Scientist: The target is killer suppression protein HigA from Alteromonas mediterranea: MNIQFISSELRELCNSKVNLENRFDTKTASILGRRLTQLAAAESLNEFSPEGSAPMKCSCDRNYSNLFKVPVGRDLNLTFTCDLTLASNDPNDWEKITSIKIEKIGSAKA

The starting nanobody, numbered sequentially along its chain, is: QVQLVESGGGSVQAGGSLRLSCAASGNIRSIKAMGWFRQGPGKEREGVASINLDFDFPYYTDSVKGRFTISQDNAKNTIYLQMNSLKPEDTAMYFCAGNKDALKAGLTPSDYDYWGRGTQVTVSS

The predicted pose of the binder on its target:
Amino acid sequence: MNIQFISSELRELCNSKVNLENRFDTKTASILGRRLTQLAAAESLNEFSPEGSAPMKCSCDRNYSNLFKVPVGRDLNLTFTCDLTLASNDPNDWEKITSIKIEKIGSAKA
Amino acid sequence: QVQLVESGGGSVQAGGSLRLSCAASGNIRSIKAMGWFRQGPGKEREGVASINLDFDFPYYTDSVKGRFTISQDNAKNTIYLQMNSLKPEDTAMYFCAGNKDALKAGLTPSDYDYWGRGTQVTVSS
């Protein structure tokens, strides 16, 4: 998929193993690198739906149907959005989502 | 400036194995991801495998999963493609490619900045 970032600072962080390891720990940085590689390589978000082929599963926010997250270990989520015109709570519609924007890496407790 | 040179191509019987190599030289610090692509006769160039060099994390097209393995040797600035259980449909010109942005490191040829000249792989039945 096409991967955008909410800020150039977040993009530079995510594109640097050293910076990720400094911001988090080595294990967390490795999981983040894997998550970002999987998202970049997939053709659409459909691969990560509950019925999708990938082991990594994406969930949609209960309140915002263009807002998604994937787990990064036990304590963090990688949070991202799609275009509002493609927003859907129905995983069957995620085949249309081919571009996303990374919003944050934050606590999984919400 | 980056140069990519593939080697290890050749002819093999179906079920056989080959190992391709791609040596990078020049401004190699700019490369964040590398990949293998192939083009069969009369077909479009397609992605086979890619690797995030920083995290050593590979990605494969479905038709080669379990048969092909991409790897890297940082000391030699080289990536490899170990191809096992080869089939006639694997016959193609194989190209090494490099990308300055690991976050575009998929199997889409247009996302890659640097390309080798290719090495021929021929699998006979």
């Amino acid at each position: 998929m096409n991967i955008q970032f909410i800020s150039s600072e977040l993009r530079e962080l995510c594109n640097s193993k050293v910076n990720l390891e400094n911001r988090f720990d080595t294990k967390t940085a490795s999981i983040l690198g894997r998550r970002l590689t999987q998202l970049a390589a997939a053709e659409s978000l459909n691969e990560f739906s509950p019925e999708g082929s990938a082991p990594m599963k994406c969930s949609c926010d209960r309140n915002y149907s263009n807002l998604f997250k994937v787990p990064v270990g036990r304590d963090l989520n990688l949070t991202f959005t799609c275009d509002l015109t493609l927003a859907s709570n129905d995983p069957n519609d995620w085949e249309k989502i081919t571009s996303i924007k990374i919003e944050k890496i934050g606590s999984a407790k919400a | 400036q980056v140069q990519l040179v593939e080697s290890g191509g050749g002819s093999v019987q179906a079920g056989g194995s080959l190992r391709l190599s791609c040596a990078a030289s020049g401004n190699i610090r700019s490369i964040k991801a590398m990949g293998w692509f192939r083009q069969g006769p009369g077909k479009e160039r397609e992605g086979v495998a890619s690797i995030n060099l920083d995290f050593d994390f590979p990605y494969y097209t479905d038709s080669v999963k379990g048969r092909f393995t991409i790897s890297q040797d940082n000391a030699k600035n080289t990536i490899y493609l170990q191809m096992n259980s080869l089939k006639p449909e694997d016959t193609a010109m194989y190209f090494c490619a490099g990308n300055k942005d690991a976050l575009k490191a998929g199997l889409t040829p247009s996302d890659y900045d640097y390309w080798g000249r290719g090495t021929q792989v021929t699998v006979s039945s």

Colleague: Every structure and effect here is a prediction, with no binding measurements behind it.

Scientist: The first round is F55Y, in the nanobody's CDR2. Phe55 rests against the target's helical residues Lys17, Leu20, Ala29, Ser30 and Gly33. Should we consider this a downgrade?

Colleague: Yes, a predicted downgrade, so the starting design remains the running best. The variant has no reliable placement on the target. Tyrosine adds only a hydroxyl, but burying that group without a hydrogen-bond partner may be costly.

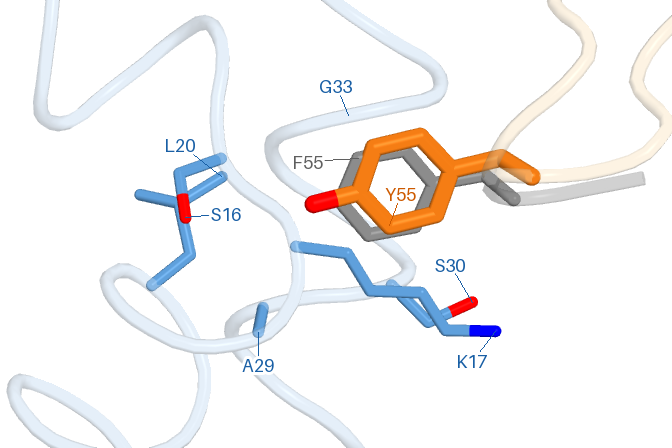
F55Y near target Lys17, Leu20, Ala29, Ser30 and Gly33, with the old side chain gray, the new one orange and target residues blue. These views use one predicted model apiece and draw its polar contacts as dashes; a bond that most other predictions lack is treated as absent in the text.

Scientist: Phe57, also in CDR2, lies against the target helix at Arg34, Thr37 and Gln38. How does F57W look for binding?

Colleague: Poor; predicted binding deteriorates, and we keep phenylalanine. The binding arrangement becomes uncertain, perhaps because the larger, rigid indole fits awkwardly along that helix.

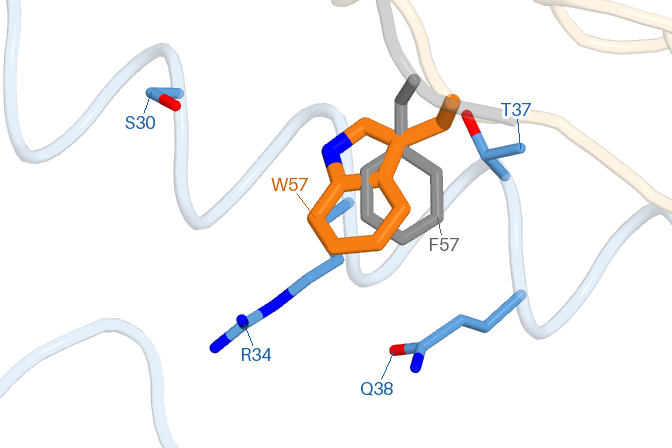
F57W beside target Arg34, Thr37 and Gln38.

Scientist: Next, F57S comes with D101Y in CDR3, where Asp101 hydrogen-bonds to target Asn15. Does the pair impair binding?

Colleague: Yes, predicted binding is impaired, and neither is kept. No dependable complex emerges. Serine gives up most of the ring's packing surface and tyrosine replaces a compact hydrogen-bond acceptor, so either could be responsible.

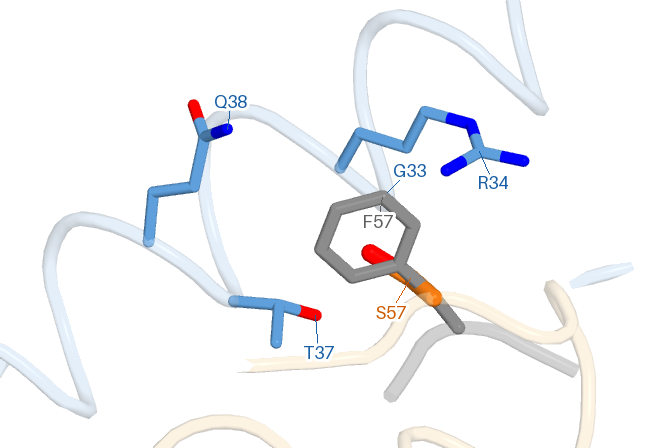
F57S beside target Gly33, Arg34, Thr37 and Gln38.

Scientist: Now L103F with G106E, both in CDR3. Leu103 nestles against the target's strand residue Phe5 and helical Asn15 and Leu36, while Gly106 grazes Ala40 and Ala41. Is this a downgrade?

Colleague: Yes, a predicted downgrade, and the pair is dropped. Its contacts cannot be read with confidence. Phenylalanine might crowd the leucine's site, but the glutamate arrives with it, so we cannot assign blame.

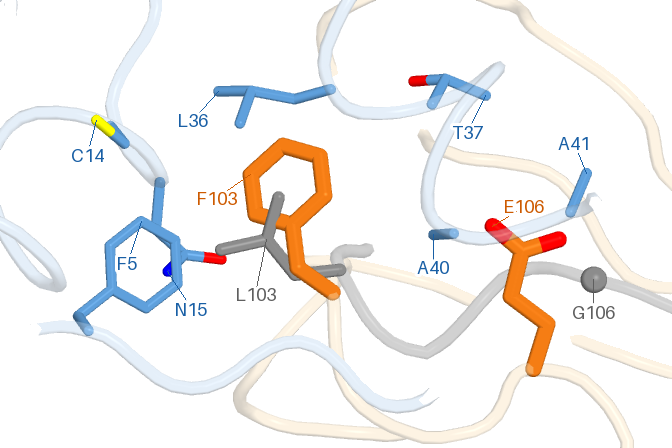
L103F and G106E near target Phe5, Asn15, Leu36, Ala40 and Ala41.

Scientist: How does L103T look alone, at that same contact with target Phe5, Asn15 and Leu36?

Colleague: Poor; modelled binding weakens, so leucine stays. The nanobody's position is left in doubt. Threonine is shorter and more polar, and probably cannot cover this largely hydrophobic patch.

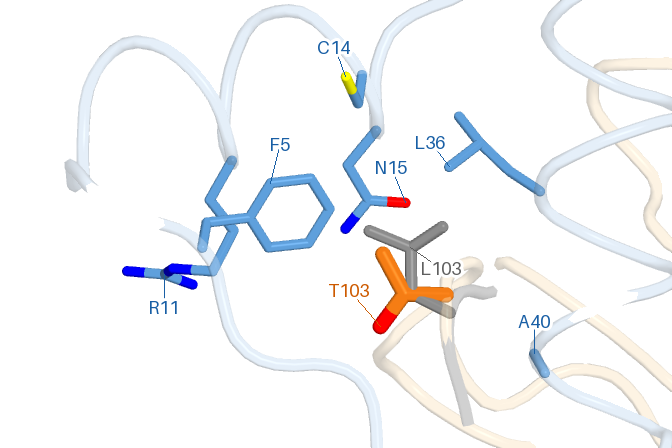
L103T overlaid on the earlier design's pose, near target Phe5, Asn15 and Leu36.

Scientist: F55Q with F57N replaces both CDR2 rings, which span the target from Lys17 to Gln38. Does that impair binding?

Colleague: Yes, it is predicted to, and both are discarded. There is no trustworthy fit. Polar amides probably replace the rings' nonpolar packing poorly, though their separate effects are unknown.

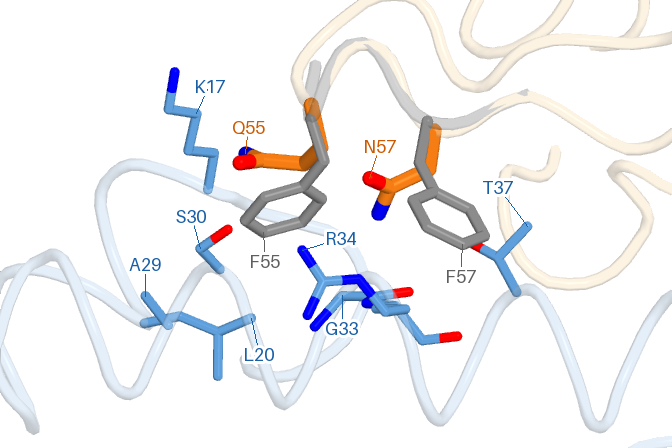
F55Q and F57N overlaid on the earlier design's pose, near target Lys17, Leu20, Gly33, Arg34 and Thr37.

Scientist: Take F55W, where phenylalanine touches target Lys17, Leu20, Ala29, Ser30 and Gly33. Is it a downgrade from the running best?

Colleague: No, a predicted upgrade, and it becomes the running best. Trp55 keeps those contacts except Leu20. The small target residues Ala29, Ser30 and Gly33 probably leave a shallow surface that a broad indole covers well, without tyrosine's protruding hydroxyl.

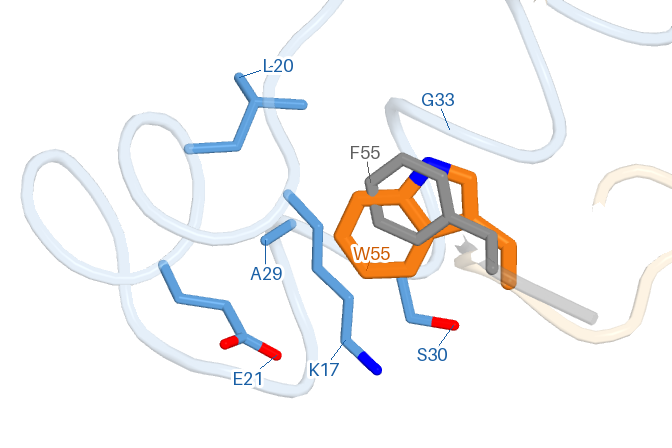
F55W near target Lys17, Leu20, Ala29, Ser30 and Gly33.

Scientist: On that design, how does L103M with A105Y look? In CDR3, Leu103 now touches target Phe5, Arg11, Asn15 and Leu36, and Ala105 just brushes Ala41.

Colleague: Poor; computed binding deteriorates, and neither goes forward. The docking is unresolved. Methionine may fill the site less snugly than branched leucine, or tyrosine may be too bulky at the edge.

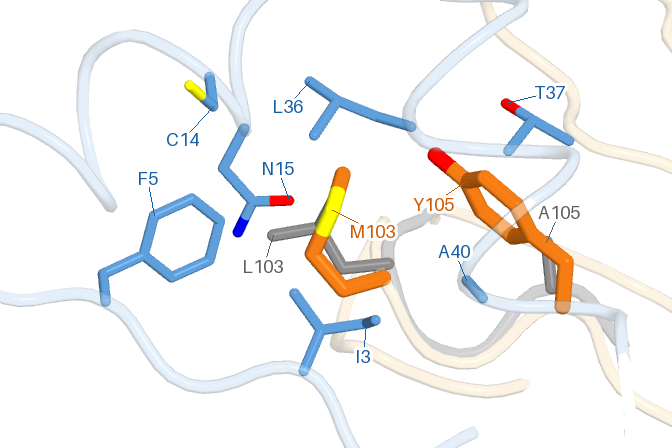
L103M and A105Y near target Phe5, Asn15, Leu36, Thr37 and Ala40.

Scientist: Next are D54N and F57M in CDR2. Asp54 leans on target Lys17 and shares a backbone hydrogen bond with it; Phe57 contacts Arg34, Thr37 and Gln38. Is binding impaired?

Colleague: No, predicted binding improves, and both join the running best. Asn54 still leans on Lys17 but hydrogen-bonds to the backbone of target Asn15, while Met57 keeps the ring's partners. The binder's Asn52 and Tyr59 gain packing against target Thr37, and its Asp101 regains the bond to Asn15. Asparagine can donate a hydrogen bond where aspartate cannot, and flexible methionine may mould to the helix, but neither earns the credit alone.

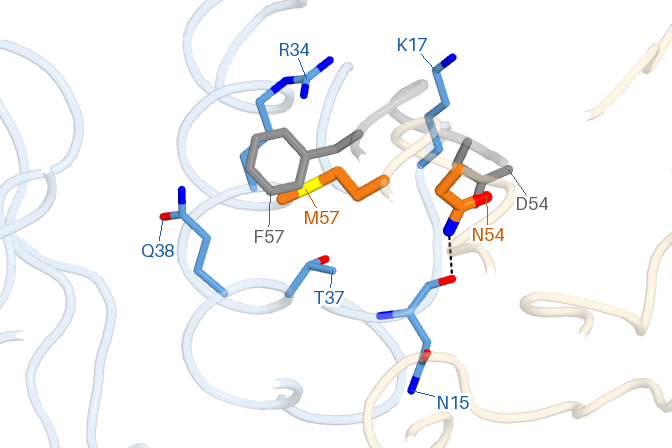
D54N and F57M near target Asn15, Lys17, Arg34, Thr37 and Gln38.

Scientist: Now W55F with M57D. Trp55 covers target Lys17, Ala29, Ser30 and Gly33 and now has a backbone hydrogen bond with Arg34; Met57 lies along Arg34, Thr37 and Gln38. Is this a downgrade?

Colleague: Yes, a large predicted downgrade, so the running best stands. No convincing complex forms in the prediction. Both substitutions remove nonpolar surface, which may explain it, although this round cannot separate them.

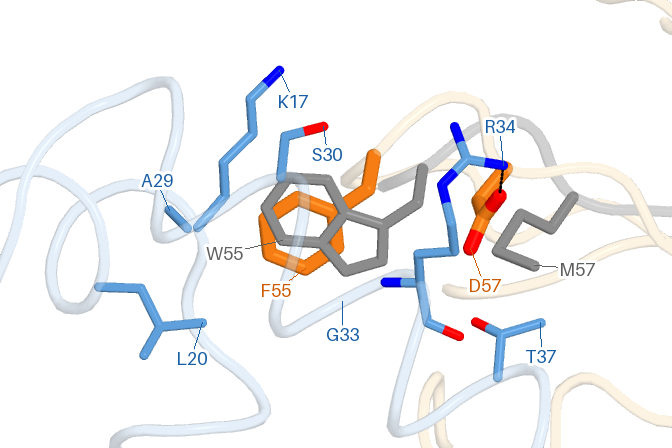
W55F and M57D near target Lys17, Ala29, Ser30, Gly33, Arg34 and Thr37.

Scientist: Ala102 in CDR3 makes a backbone hydrogen bond with target Asn15. How does A102Y look?

Colleague: Very poor; predicted binding falls sharply, and alanine stays. The variant cannot be placed with assurance. A backbone bond needs a close approach, which a larger side chain may obstruct.

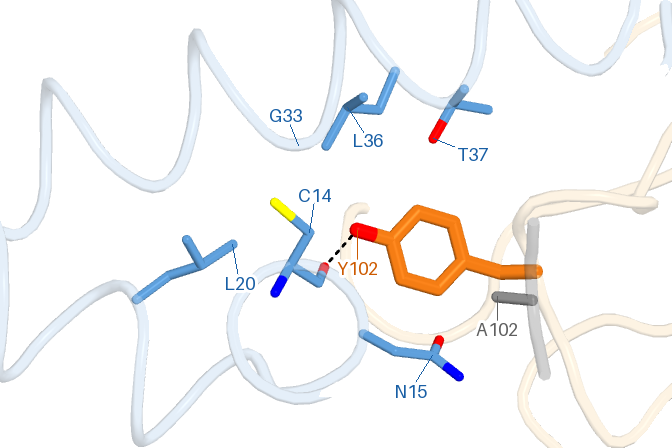
A102Y near target Cys14, Asn15, Leu20, Gly33 and Leu36.

Scientist: Does N54Y with K104R impair binding? Asn54 bonds to the target's Asn15 backbone and touches Lys17, while Lys104 in CDR3 only skims Arg11.

Colleague: Yes, severely in the prediction, and both are dropped. The interface becomes uncertain. Losing the amide's hydrogen bond is a plausible cause, but a bulkier positive group near target Arg11 could also contribute.

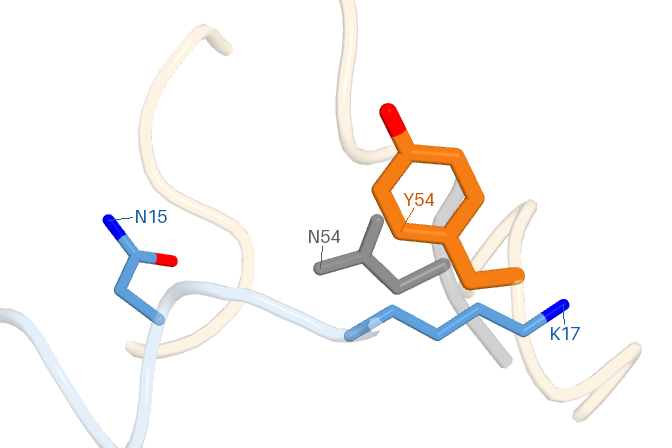
N54Y beside target Asn15 and Lys17.

Scientist: Is W55F alone a downgrade? It replaces the indole lying over target Lys17, Ala29, Ser30 and Gly33, at the position with the backbone bond to Arg34.

Colleague: Yes, a large predicted downgrade, so tryptophan stays. No clear binding mode remains, even though the starting design had phenylalanine here. With Asn54 and Met57 alongside, the loop may depend more heavily on the broader ring.

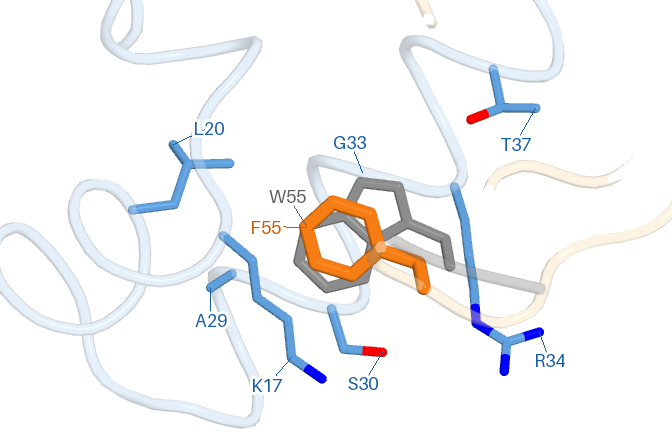
W55F near target Lys17, Ala29, Ser30, Gly33 and Arg34.

Scientist: How does G106E look by itself? Gly106 has no lasting target contact in the running best.

Colleague: Promising: predicted binding improves, and Glu106 is carried forward. It makes only glancing contact with target Ala40, too little to explain the gain. Replacing glycine may steady CDR3. This also points suspicion at L103F in the earlier pair, though the background has changed since.

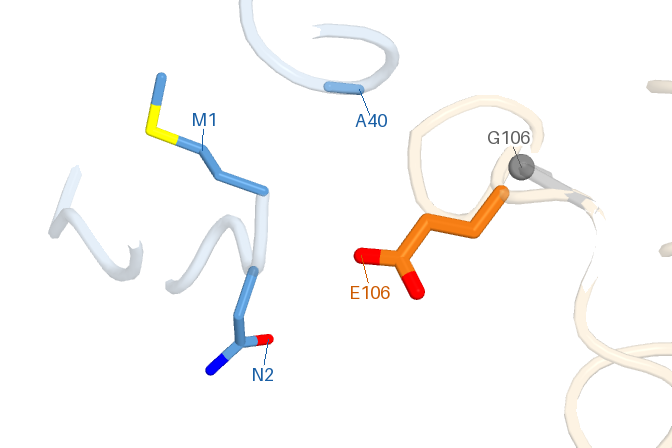
G106E near target Met1, Asn2 and Ala40.

Scientist: Met57 now rests on target Arg34 and Thr37. Does M57D alone impair binding?

Colleague: Yes, predicted binding is badly impaired, and methionine stays. The variant finds no credible fit. Aspartate might seem a natural partner for arginine, but this position probably needs nonpolar packing along the helix, which a short, charged side chain cannot supply.

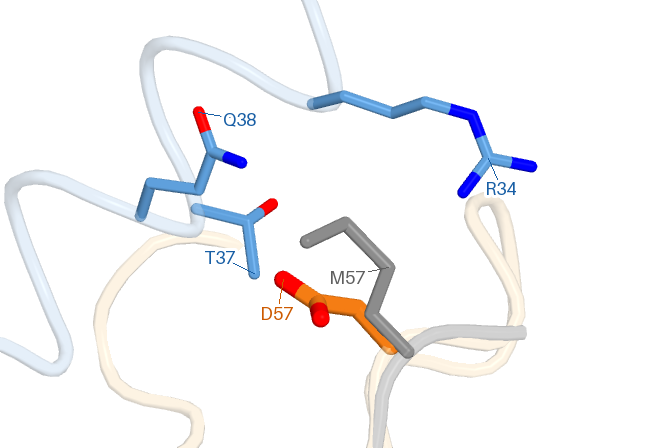
M57D overlaid on the earlier design's pose, beside target Arg34, Thr37 and Gln38.

Scientist: Next come A33K in the nanobody's CDR1 and T108I in its CDR3. Neither original residue touches the target consistently. Is this a downgrade?

Colleague: No, a large predicted upgrade, and both enter the running best. Neither Lys33 nor Ile108 makes a persistent target contact, so contacts do not explain it. They might support the binding loops from within the nanobody, but we cannot say which matters.

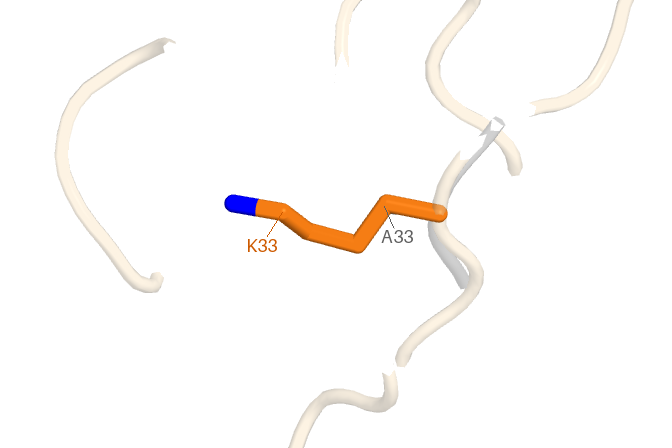
A33K, with no target residue close enough to be drawn.

Scientist: How does A102V look, at the position sharing a backbone hydrogen bond with target Asn15?

Colleague: Very poor; predicted binding deteriorates steeply, and alanine is retained. The bound arrangement is again doubtful. As with tyrosine, crowding is a likely reason, and even valine's two extra methyl groups seem too much.

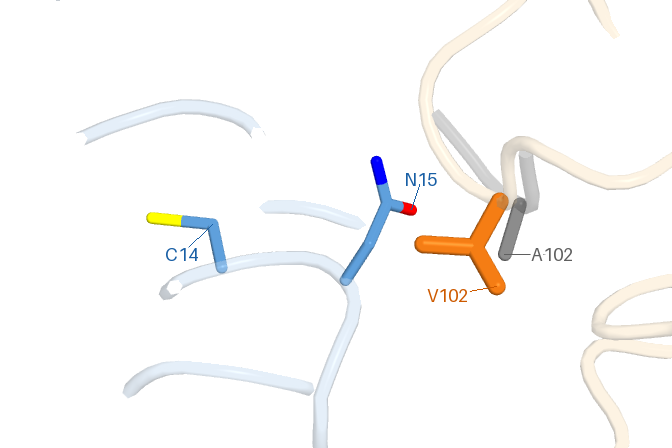
A102V beside target Cys14 and Asn15.

Scientist: Which design is best overall?

Colleague: The one carrying A33K, D54N, F55W, F57M, G106E and T108I. It is predicted to bind far better than the start, with a confidently modelled interface: QVQLVESGGGSVQAGGSLRLSCAASGNIRSIKKMGWFRQGPGKEREGVASINLNWDMPYYTDSVKGRFTISQDNAKNTIYLQMNSLKPEDTAMYFCAGNKDALKAELIPSDYDYWGRGTQVTVSS

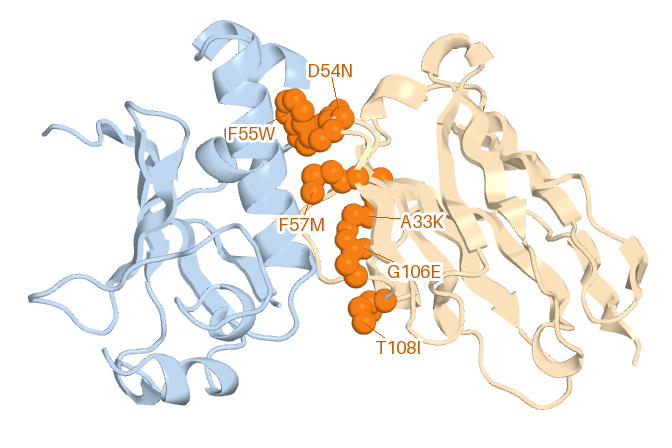
The whole final complex, with the target pale blue, the binder pale orange and side chains that differ from the start as orange spheres.

Scientist: So what does this target want from a binder?

Colleague: The predictions favor nonpolar packing on its helices, framed by hydrogen bonds. In CDR2, that means broad Trp55 over target Lys17, Ala29, Ser30 and Gly33, with a backbone bond to Arg34, and flexible Met57 along Arg34 and Thr37. Around them, the binder's Asn52 bonds to target Thr37, Asn54 bonds to the Asn15 backbone, and Tyr59 rests on Ala41.

In CDR3, they favor acidic Asp101, which bonds to target Asn15 and forms a salt bridge with Arg11, and small Ala102 for the backbone bond to Asn15. Hydrophobic Leu103 sits against target Phe5, Cys14, Asn15 and Leu36. Glu106, which ends up against target Ala41, is also favored, as is the binder's Lys33 and Ile108 pair, for less clear reasons.

They argue against tyrosine or a return to phenylalanine at binder position 55, tryptophan or aspartate at 57, larger side chains at 102, and short, polar threonine at 103.